User: Which surface of its target does this antibody Fv cover? The target is a DUF3006 family protein from Clostridia, possibly just one domain of it.

Target sequence: MKIVVGEVMENVIVCESDRETLRLPRELFPRRVFPGDAADYEDGKVTMWDEEQQVEEEQVAMLFKMLM

Starting Fv: VH: EVKLVESGGGLVKPGGSLKLSCAASGFSIGLSRMSWVRQTADKRLEWVASIRLGGYQYYSGSVKGRFTISRDIARNILYLQMSSLRSEDTAMYYCARENSKTYSFDHWGQGTLVTVSS VL: DVVVTQTPLSLPVSLGDQASISCRSSEVYDDSNDDIYLEWYLQKPGQSPKLLIYKASNRFPGVPDRFSGSGSGTDFTLKISRVEAEDLGVYYCFDDQNLPFKFGGGTKLEIK

Modelled complex:
């Protein structure tokens, strides 16, 4: 499922999905992780979206807000 | 042509507040990552805050809880609301645009001076 | 927090000299072909900083080829093969690998 990083703490990363807030172990994430980063969470594994996917998602989200 | 013009700097007493503006032209700030970087009198640079395309905000530890980065996309203006100002916040404040391909500051404004003094 | 140490603090040169500026990050960069988020900026007197090198070794468009960036792990170097008068100013490395982002303390390139 898709998650978005909300808060990066020492041992925990707080993430948001469509349905719930998740508190995931920090070690599931790479060292380079920022609030707003998107990832896939499946079978206890976090796979970060690459930088191109992140830029594209951010641009789409911004265009949607601009149209509203 | 990309341009960034900071304004709103001035003299303010400790504990005071100030709101900086950065007027952008030649691109949409809604489609770019934008940052504030400050330079103290000893010429050291410090990253202050960033806002990314989705509106997510990041802060240096020295300003977190006191400063708020924001933007007005329709007017193409980036803001820095500064509160609980301290003498160590005295600096030239630069607005910078992040290049989407290099993830580096490819354009900087000329800066606006903030002086926090009794 | 990451600590970024830049040496030397001041680098006096004669025009035409080679110059070498060091930047050391307290965090190890991954060597597994991940991007290295370390940049070099030059601030000339009376000007705003300008981008020279991004991702450790890539020259930004318009930057002369006498500038080169290199390094991996914790140690990074900016080299200028033949210093010209327009190269004088303060050089900064910037580590934006992870939060918080940190600049080096700066290296002033100046005439002997």
């Amino acid at each position: 499922m898709k998650i978005v990083v909300g808060e990066v703490m020492e041992n925990v990363i707080v993430c948001e999905s469509d349905r719930e807030t998740l508190r995931l172990p920090r070690e599931l994430f790479p060292r380079r992780v920022f609030p707003g980063d998107a990832a896939d969470y499946e079978d206890g594994k976090v796979t970060m979206w690459d930088e191109e996917q992140q830029v594209e998602e951010e641009q789409v989200a911004m265009l949607f807000k601009m149209l509203m | 042509e990309v341009k960034l013009v900071e304004s709103g700097g001035g003299l303010v007493k400790p504990g005071g507040s100030l709101k900086l503006s950065c007027a952008a032209s030649g691109f949409s700030i809604g489609l770019s990552r934008m940052s504030w970087v400050r330079q103290t009198a000893d010429k050291r640079l410090e990253w202050v805050a960033s806002i990314r395309l989705g509106g997510y905000q990041y802060y240096s530890g020295s300003v977190k809880g006191r400063f708020t980065i924001s933007r007005d996309i329709a007017r193409n203006i980036l803001y820095l609301q500064m509160s609980s100002l301290r003498s160590e916040d005295t600096a030239m404040y630069y607005c910078a645009r992040e290049n989407s391909k290099t993830y580096s500051f490819d354009h900087w404004g000329q800066g606006t001076l903030v002086t926090v003094s009794s | 927090d990451v600590v970024v140490t830049q040496t030397p603090l001041s680098l006096p040169v004669s025009l035409g000299d080679q110059a070498s500026i060091s930047c050391r990050s307290s965090e190890v960069y991954d060597d597994s072909n991940d991007d290295i988020y370390l940049e070099w900026y030059l601030q000339k007197p009376g000007q705003s900083p300008k981008l020279l090198i991004y991702k450790a070794s890539n020259r930004f468009p318009g930057v002369p080829d006498r500038f080169s960036g290199s390094g991996s792990g914790t140690d990074f170097t900016l080299k200028i093969s033949r210093v010209e008068a327009e190269d004088l100013g303060v050089y900064y490395c910037f580590d934006d690998q992870n939060l918080p982002f940190k600049f080096g303390g700066g290296t002033k390139l100046e005439i002997k």

Model: It covers a loop bearing Arg31, Arg32, Phe34 and Pro35, the strand residues Val4, Gly36 and Asp37, and a helical surface with Glu51, Glu58, Gln59 and Met62. All structures and effects here come from computation, not experiment. Numbering is sequential along each chain; antibody residues are marked VH or VL, and the rest are the target's.

User: VH Arg33, in CDR-H1, has no steady target contact. What is the expected effect of swapping arginine 33 to tryptophan?

Model: Binding is expected to stay about the same. The tryptophan packs on Phe34 and the pose shifts, adding contacts with Arg31 and Arg32 but losing others at Pro35, Gly36 and Met62. These probably cancel, and the starting design remains the parent sequence.

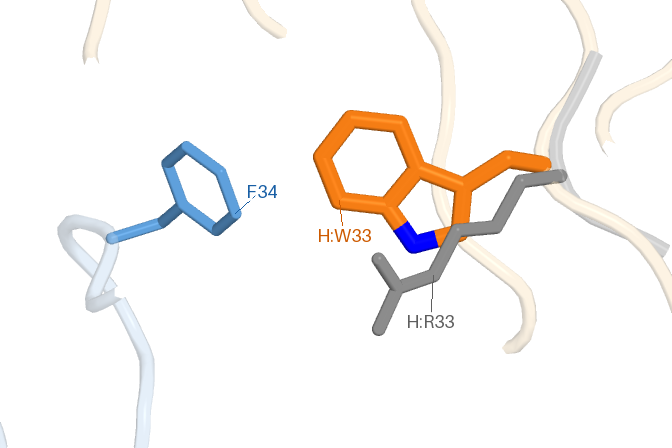
VH arginine 33 to tryptophan near Phe34, with the old binder laid onto the new pose; old side chains are gray, new ones orange and target residues blue. Here and below, any dashes link polar atoms that lie close in one sampled model; a bond that most other predictions lack is treated as absent in the text.

User: VH Leu53, in CDR-H2, rests against Glu58 and Gln59. Predict how leucine 53 to phenylalanine affects complex formation.

Model: Complex formation is predicted to be disfavoured. The variant has no reliable pose, so the cause is uncertain; the ring may fit poorly against the helix in this parent sequence.

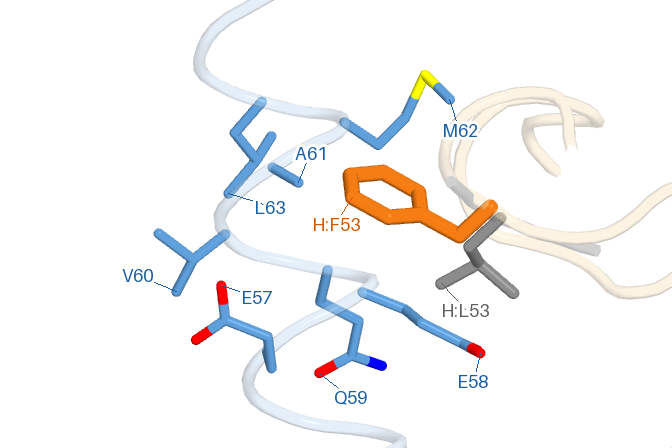
VH leucine 53 to phenylalanine, laid onto the earlier pose beside target residues Glu57 to Leu63.

User: Take three VH swaps together: arginine 33 to glutamine, arginine 52 to tyrosine and tyrosine 56 to leucine. In CDR-H2, VH Arg52 forms salt bridges with Asp37 and Glu58, hydrogen-bonds to the Pro35 backbone and touches Gly36, while VH Tyr56 covers Val4, Pro35 and Gly36. VH Arg33 has no steady partner. Is binding impaired?

Model: Yes, predicted binding is impaired, and no trustworthy pose emerges. Losing the salt bridges is a plausible cause, but no swap can be singled out.

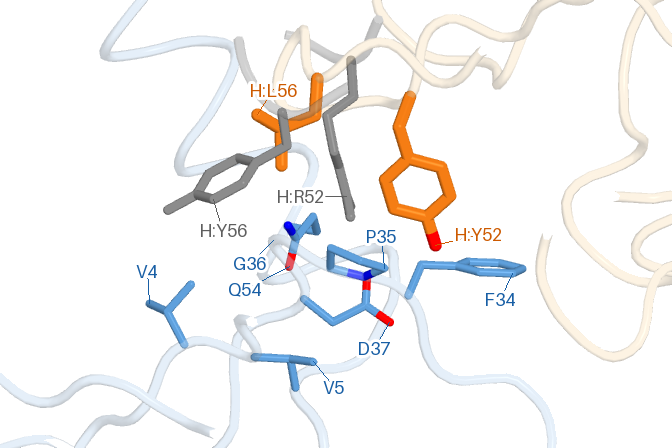
VH arginine 52 to tyrosine and tyrosine 56 to leucine, near Val4, Pro35, Gly36 and Asp37.

User: VL Tyr37, in CDR-L1, lies against Arg32. How would you categorise tyrosine 37 to glutamine?

Model: Affinity-reducing, by prediction, with the docking left uncertain. An aromatic face suits arginine's flat, charged end, and glutamine probably cannot replace that support.

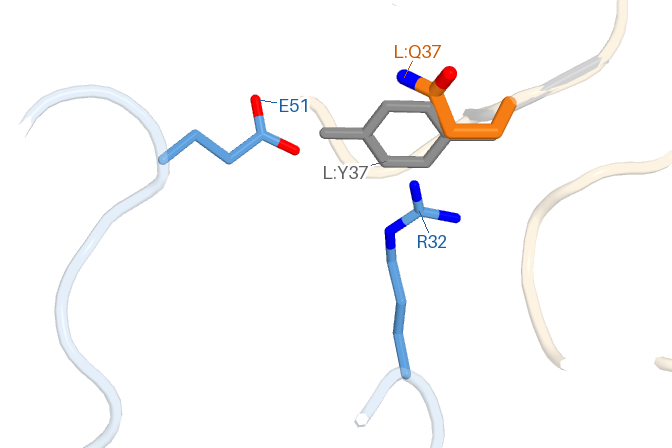
VL tyrosine 37 to glutamine, laid onto the earlier pose near Arg32 and Glu51.

User: VL Asp34, in CDR-L1, makes no lasting target contact. Is aspartate 34 to glutamate an improvement?

Model: Yes, a predicted improvement, and this variant becomes the parent sequence. The glutamate only grazes Pro30, while VH Leu31 gains a backbone hydrogen bond to Gln59. Extra reach toward the basic loop may help, though these contacts explain little.

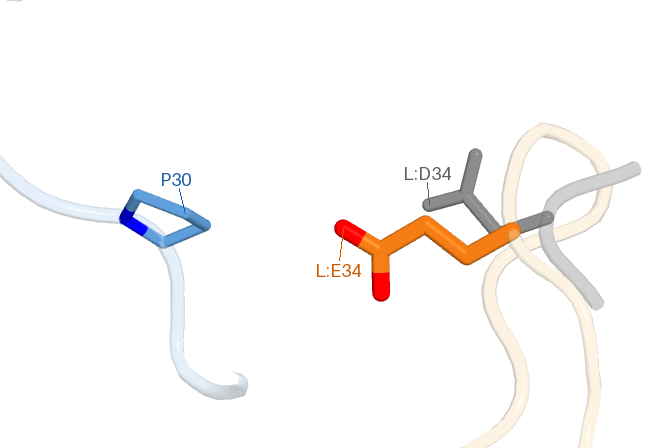
VL aspartate 34 to glutamate, beside Pro30.

User: VH Tyr103, in CDR-H3, leans on Glu51. What should tyrosine 103 to glutamate do?

Model: It is expected to diminish binding. The glutamate forms a salt bridge with Arg32 but sits close to Glu51, and VH Leu31 and VH Leu53 lose contacts along the helix. Repulsion between the two acids likely outweighs the new bridge.

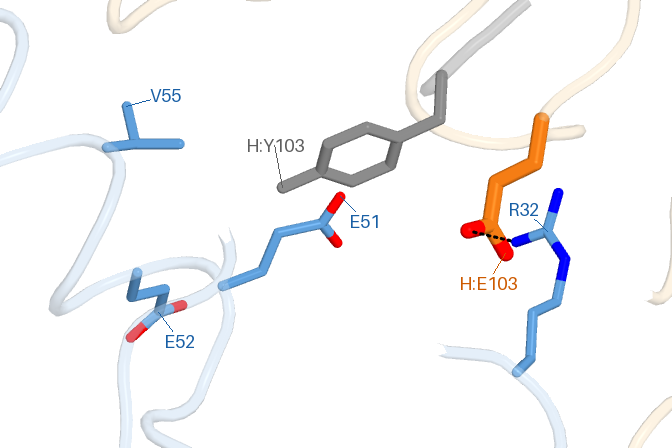
VH tyrosine 103 to glutamate, among Arg32, Glu51, Glu52 and Val55.

User: In the parent sequence, VL Asn98 of CDR-L3 hydrogen-bonds to the Arg32 backbone. What is the prediction for asparagine 98 to tyrosine?

Model: Complex formation is predicted to be favoured, so the swap is kept. The tyrosine packs on Arg31 and Arg32, and an unfavourable approach of VH Arg33 to Arg32 disappears. A ring against the arginines seems worth more than the hydrogen bond.

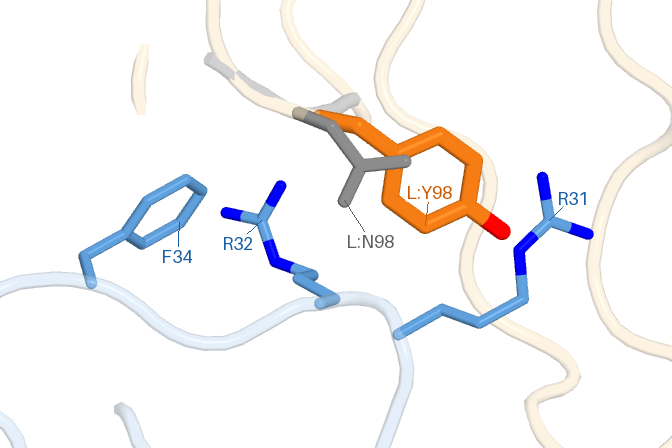
VL asparagine 98 to tyrosine, with Arg31, Arg32 and Phe34.

User: Now combine VH leucine 53 to phenylalanine, VL tyrosine 37 to tryptophan and VL glutamine 97 to threonine. VH Leu53 touches Glu58 and Gln59, VL Tyr37 packs on Arg32 and hydrogen-bonds to Glu51, and VL Gln97 makes a backbone hydrogen bond with Arg32. Is binding impaired?

Model: No, predicted binding improves, and all three enter the parent sequence. The pose shifts: VH Phe53 lies on Glu51, Gln54 and Val55, VL Trp37 on Arg32, and VL Thr97 on Arg31. VH Arg33 gains salt bridges with Asp37 and Glu51, although hydrogen bonds to Pro35 and Gln59 go. Phenylalanine fared worse alone, so it may need this shifted pose, but the credit belongs to the combination.

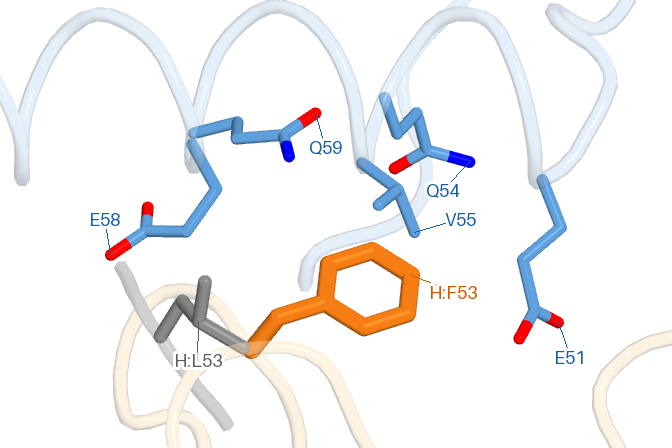
VH leucine 53 to phenylalanine, with Glu51, Gln54, Val55, Glu58 and Gln59.

User: In CDR-H1, VH Gly30 brushes Glu58 and Met62, and VH Leu31 packs on Val55, Glu58, Gln59 and Met62. VL Tyr98 rests on Arg31. Categorise VH glycine 30 to isoleucine, VH leucine 31 to methionine and VL tyrosine 98 to serine together.

Model: Strongly affinity-reducing, as modelled. The isoleucine reaches Met62, but the methionine keeps only Gln59, and the serine merely skims Arg31 and Phe34. Thinner packing on both helix and loop may be responsible, though the swaps cannot be separated.

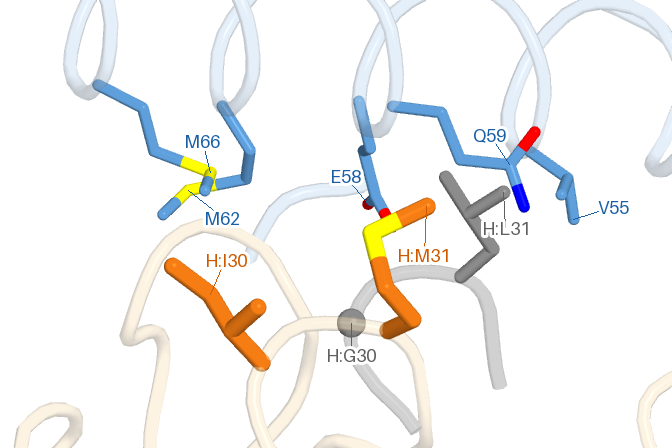
VH leucine 31 to methionine and glycine 30 to isoleucine, with Val55, Glu58, Gln59, Met62 and Met66.

User: VL Asp96, in CDR-L3, holds Arg32 through a salt bridge and a backbone hydrogen bond. Is aspartate 96 to glutamine an improvement?

Model: No, a large predicted regression. The hydrogen bond survives, but the salt bridge goes and the pose shifts, also parting VH Arg33 from Asp37. The negative charge probably anchors Arg32 in a way a neutral amide cannot.

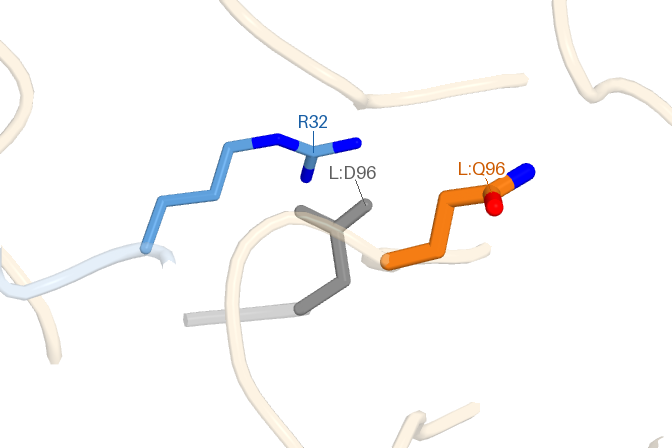
VL aspartate 96 to glutamine, beside Arg32.

User: VH Phe53 sits on Glu51, Gln54 and Val55. What do you expect from phenylalanine 53 to asparagine?

Model: Weaker binding is expected. Asparagine touches and hydrogen-bonds to Glu58 but leaves the ring's patch. In this pose, broad packing apparently matters more than a polar bond.

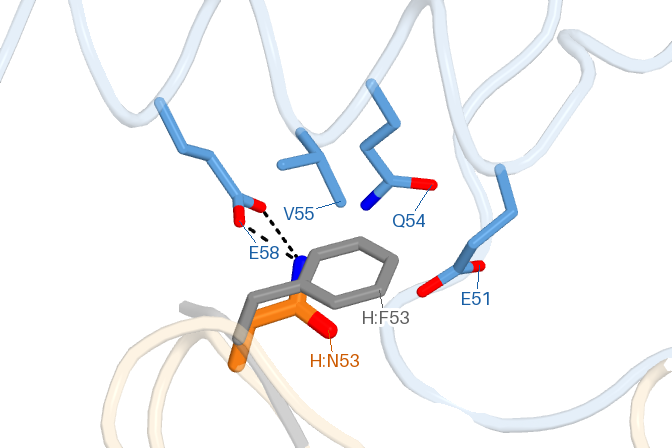
VH phenylalanine 53 to asparagine, with Glu51, Gln54, Val55 and Glu58.

User: Predict the outcome of VH arginine 52 to asparagine, VH phenylalanine 53 to tryptophan and VL glutamate 34 to isoleucine together. VH Arg52 now touches Gly36, pairs with Asp37 and hydrogen-bonds to Gln54, and VH Phe53 has its helical patch. VL Glu34 packs on Pro30 and Arg31 and hydrogen-bonds to the Arg31 backbone.

Model: Complex formation is predicted to be strongly disfavoured, with no dependable pose. Removing two well-placed charged residues while enlarging the ring could each contribute; their shares are unknown.

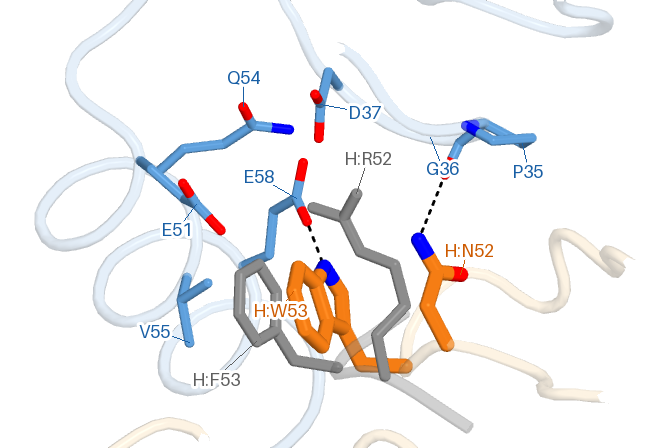
VH phenylalanine 53 to tryptophan and arginine 52 to asparagine, near Gly36, Asp37, Glu51, Gln54 and Val55.

User: VH Leu31 nestles among Val55, Glu58, Gln59 and Met62. Does leucine 31 to tyrosine impair binding?

Model: Yes, modelled binding is impaired. Tyrosine retains only Gln59 and Met62, while VH Arg33 loses Asp37 and VH Arg52 loses Gly36 and Gln54. Leucine's compact, branched shape probably fits this spot better.

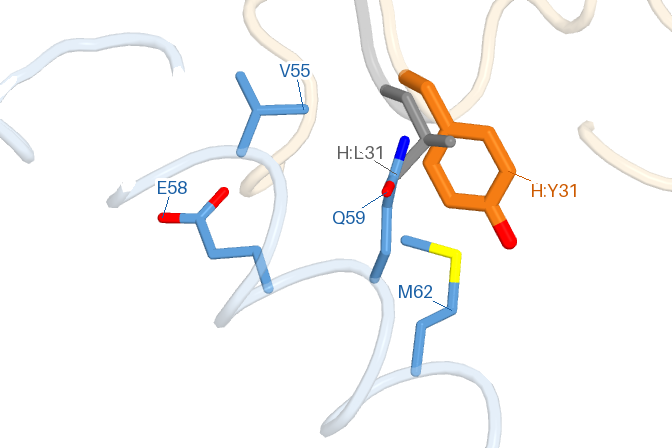
VH leucine 31 to tyrosine, with Val55, Glu58, Gln59 and Met62.

User: VH Tyr103 still lies against Glu51. How would you categorise tyrosine 103 to lysine?

Model: Affinity-enhancing, by prediction, making this the parent sequence. Lysine keeps the packing on Glu51 and adds a salt bridge to it, although VH Arg33 lets go of Asp37 and VH Arg52 of Gln54. Since glutamate here fared worse, complementing Glu51's charge is the likely reason.

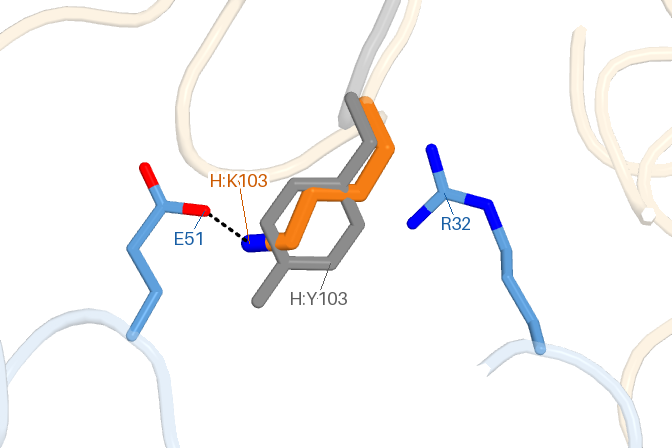
VH tyrosine 103 to lysine, with Arg32 and Glu51.

User: VH Ser100, in CDR-H3, makes only glancing contact with Glu51. Is serine 100 to tryptophan an improvement?

Model: No, a large regression is predicted. Tryptophan packs on Glu51 and Glu52, but the salt bridge from VH Arg33 to Glu51 is lost. The bulky ring probably crowds an acidic spot better served by charged partners.

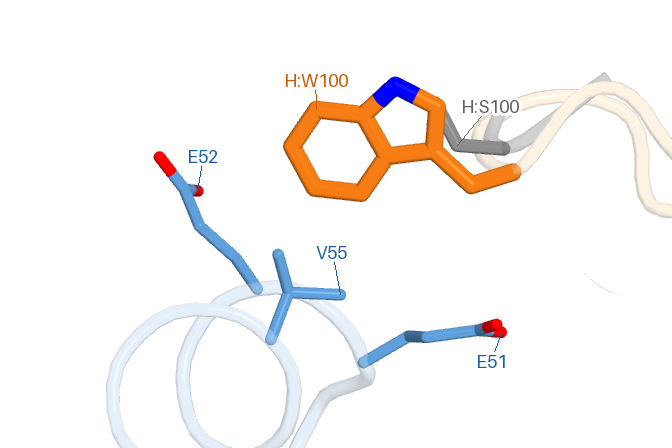
VH serine 100 to tryptophan, with Glu51, Glu52 and Val55.

User: In this parent sequence VH Arg33 pairs with Glu51. What is the expected effect of arginine 33 to tryptophan now?

Model: Little or no effect is expected, so the parent sequence stands. Tryptophan again packs on Phe34, and VH Glu98 gains a salt bridge with Arg32. These seem to offset the lost pairing with Glu51 and lost contacts at Gly36 and Met62.

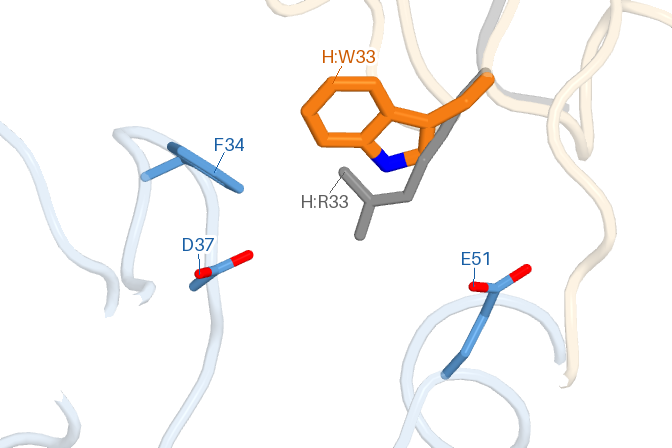
VH arginine 33 to tryptophan, with Phe34, Asp37 and Glu51.

User: Which design comes out best overall?

Model: The one carrying VH Phe53 and Lys103 with VL Glu34, Trp37, Thr97 and Tyr98. It is predicted to bind far better than the starting design, with a confidently modelled interface.

Its sequence: VH: EVKLVESGGGLVKPGGSLKLSCAASGFSIGLSRMSWVRQTADKRLEWVASIRFGGYQYYSGSVKGRFTISRDIARNILYLQMSSLRSEDTAMYYCARENSKTKSFDHWGQGTLVTVSS VL: DVVVTQTPLSLPVSLGDQASISCRSSEVYDDSNEDIWLEWYLQKPGQSPKLLIYKASNRFPGVPDRFSGSGSGTDFTLKISRVEAEDLGVYYCFDDTYLPFKFGGGTKLEIK

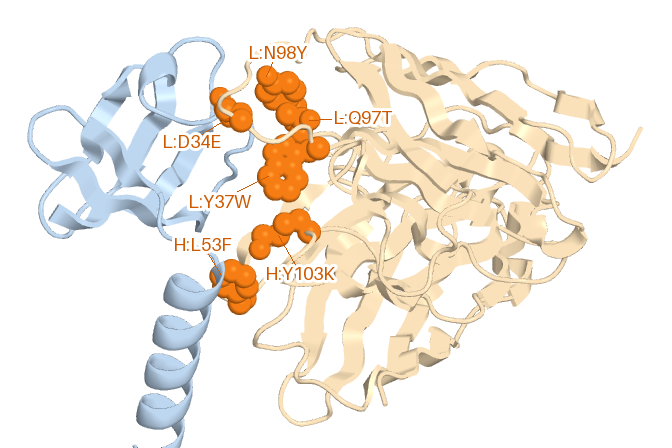
The whole final complex, with the target pale blue, the binder pale orange and side chains that differ from the start as orange spheres.

User: What does this target want from a binder?

Model: At the loop bearing Arg31 and Arg32, the predictions favour acids and aromatic rings: aspartate at VL 96, glutamate at VL 34, a ring at VL 37 and tyrosine at VL 98. VL Leu99, VL Phe101, VH Tyr56 and VH Tyr58 cover the Phe34 to Gly36 stretch, though none is varied alone.

The acidic residues favour positive partners: lysine at VH 103 for Glu51 and probably arginine at VH 52 for Asp37. VH 33 accepts either arginine or tryptophan. The helix favours fitted hydrophobic packing, with leucine at VH 31 and phenylalanine at VH 53, the latter only in company with VL Trp37 and Thr97.

The predictions argue against neutralising VL 96, placing an acid at VH 103, putting bulky rings at VH 31 or VH 100, and trading the rings at VL 37 or VH 53 for polar amides.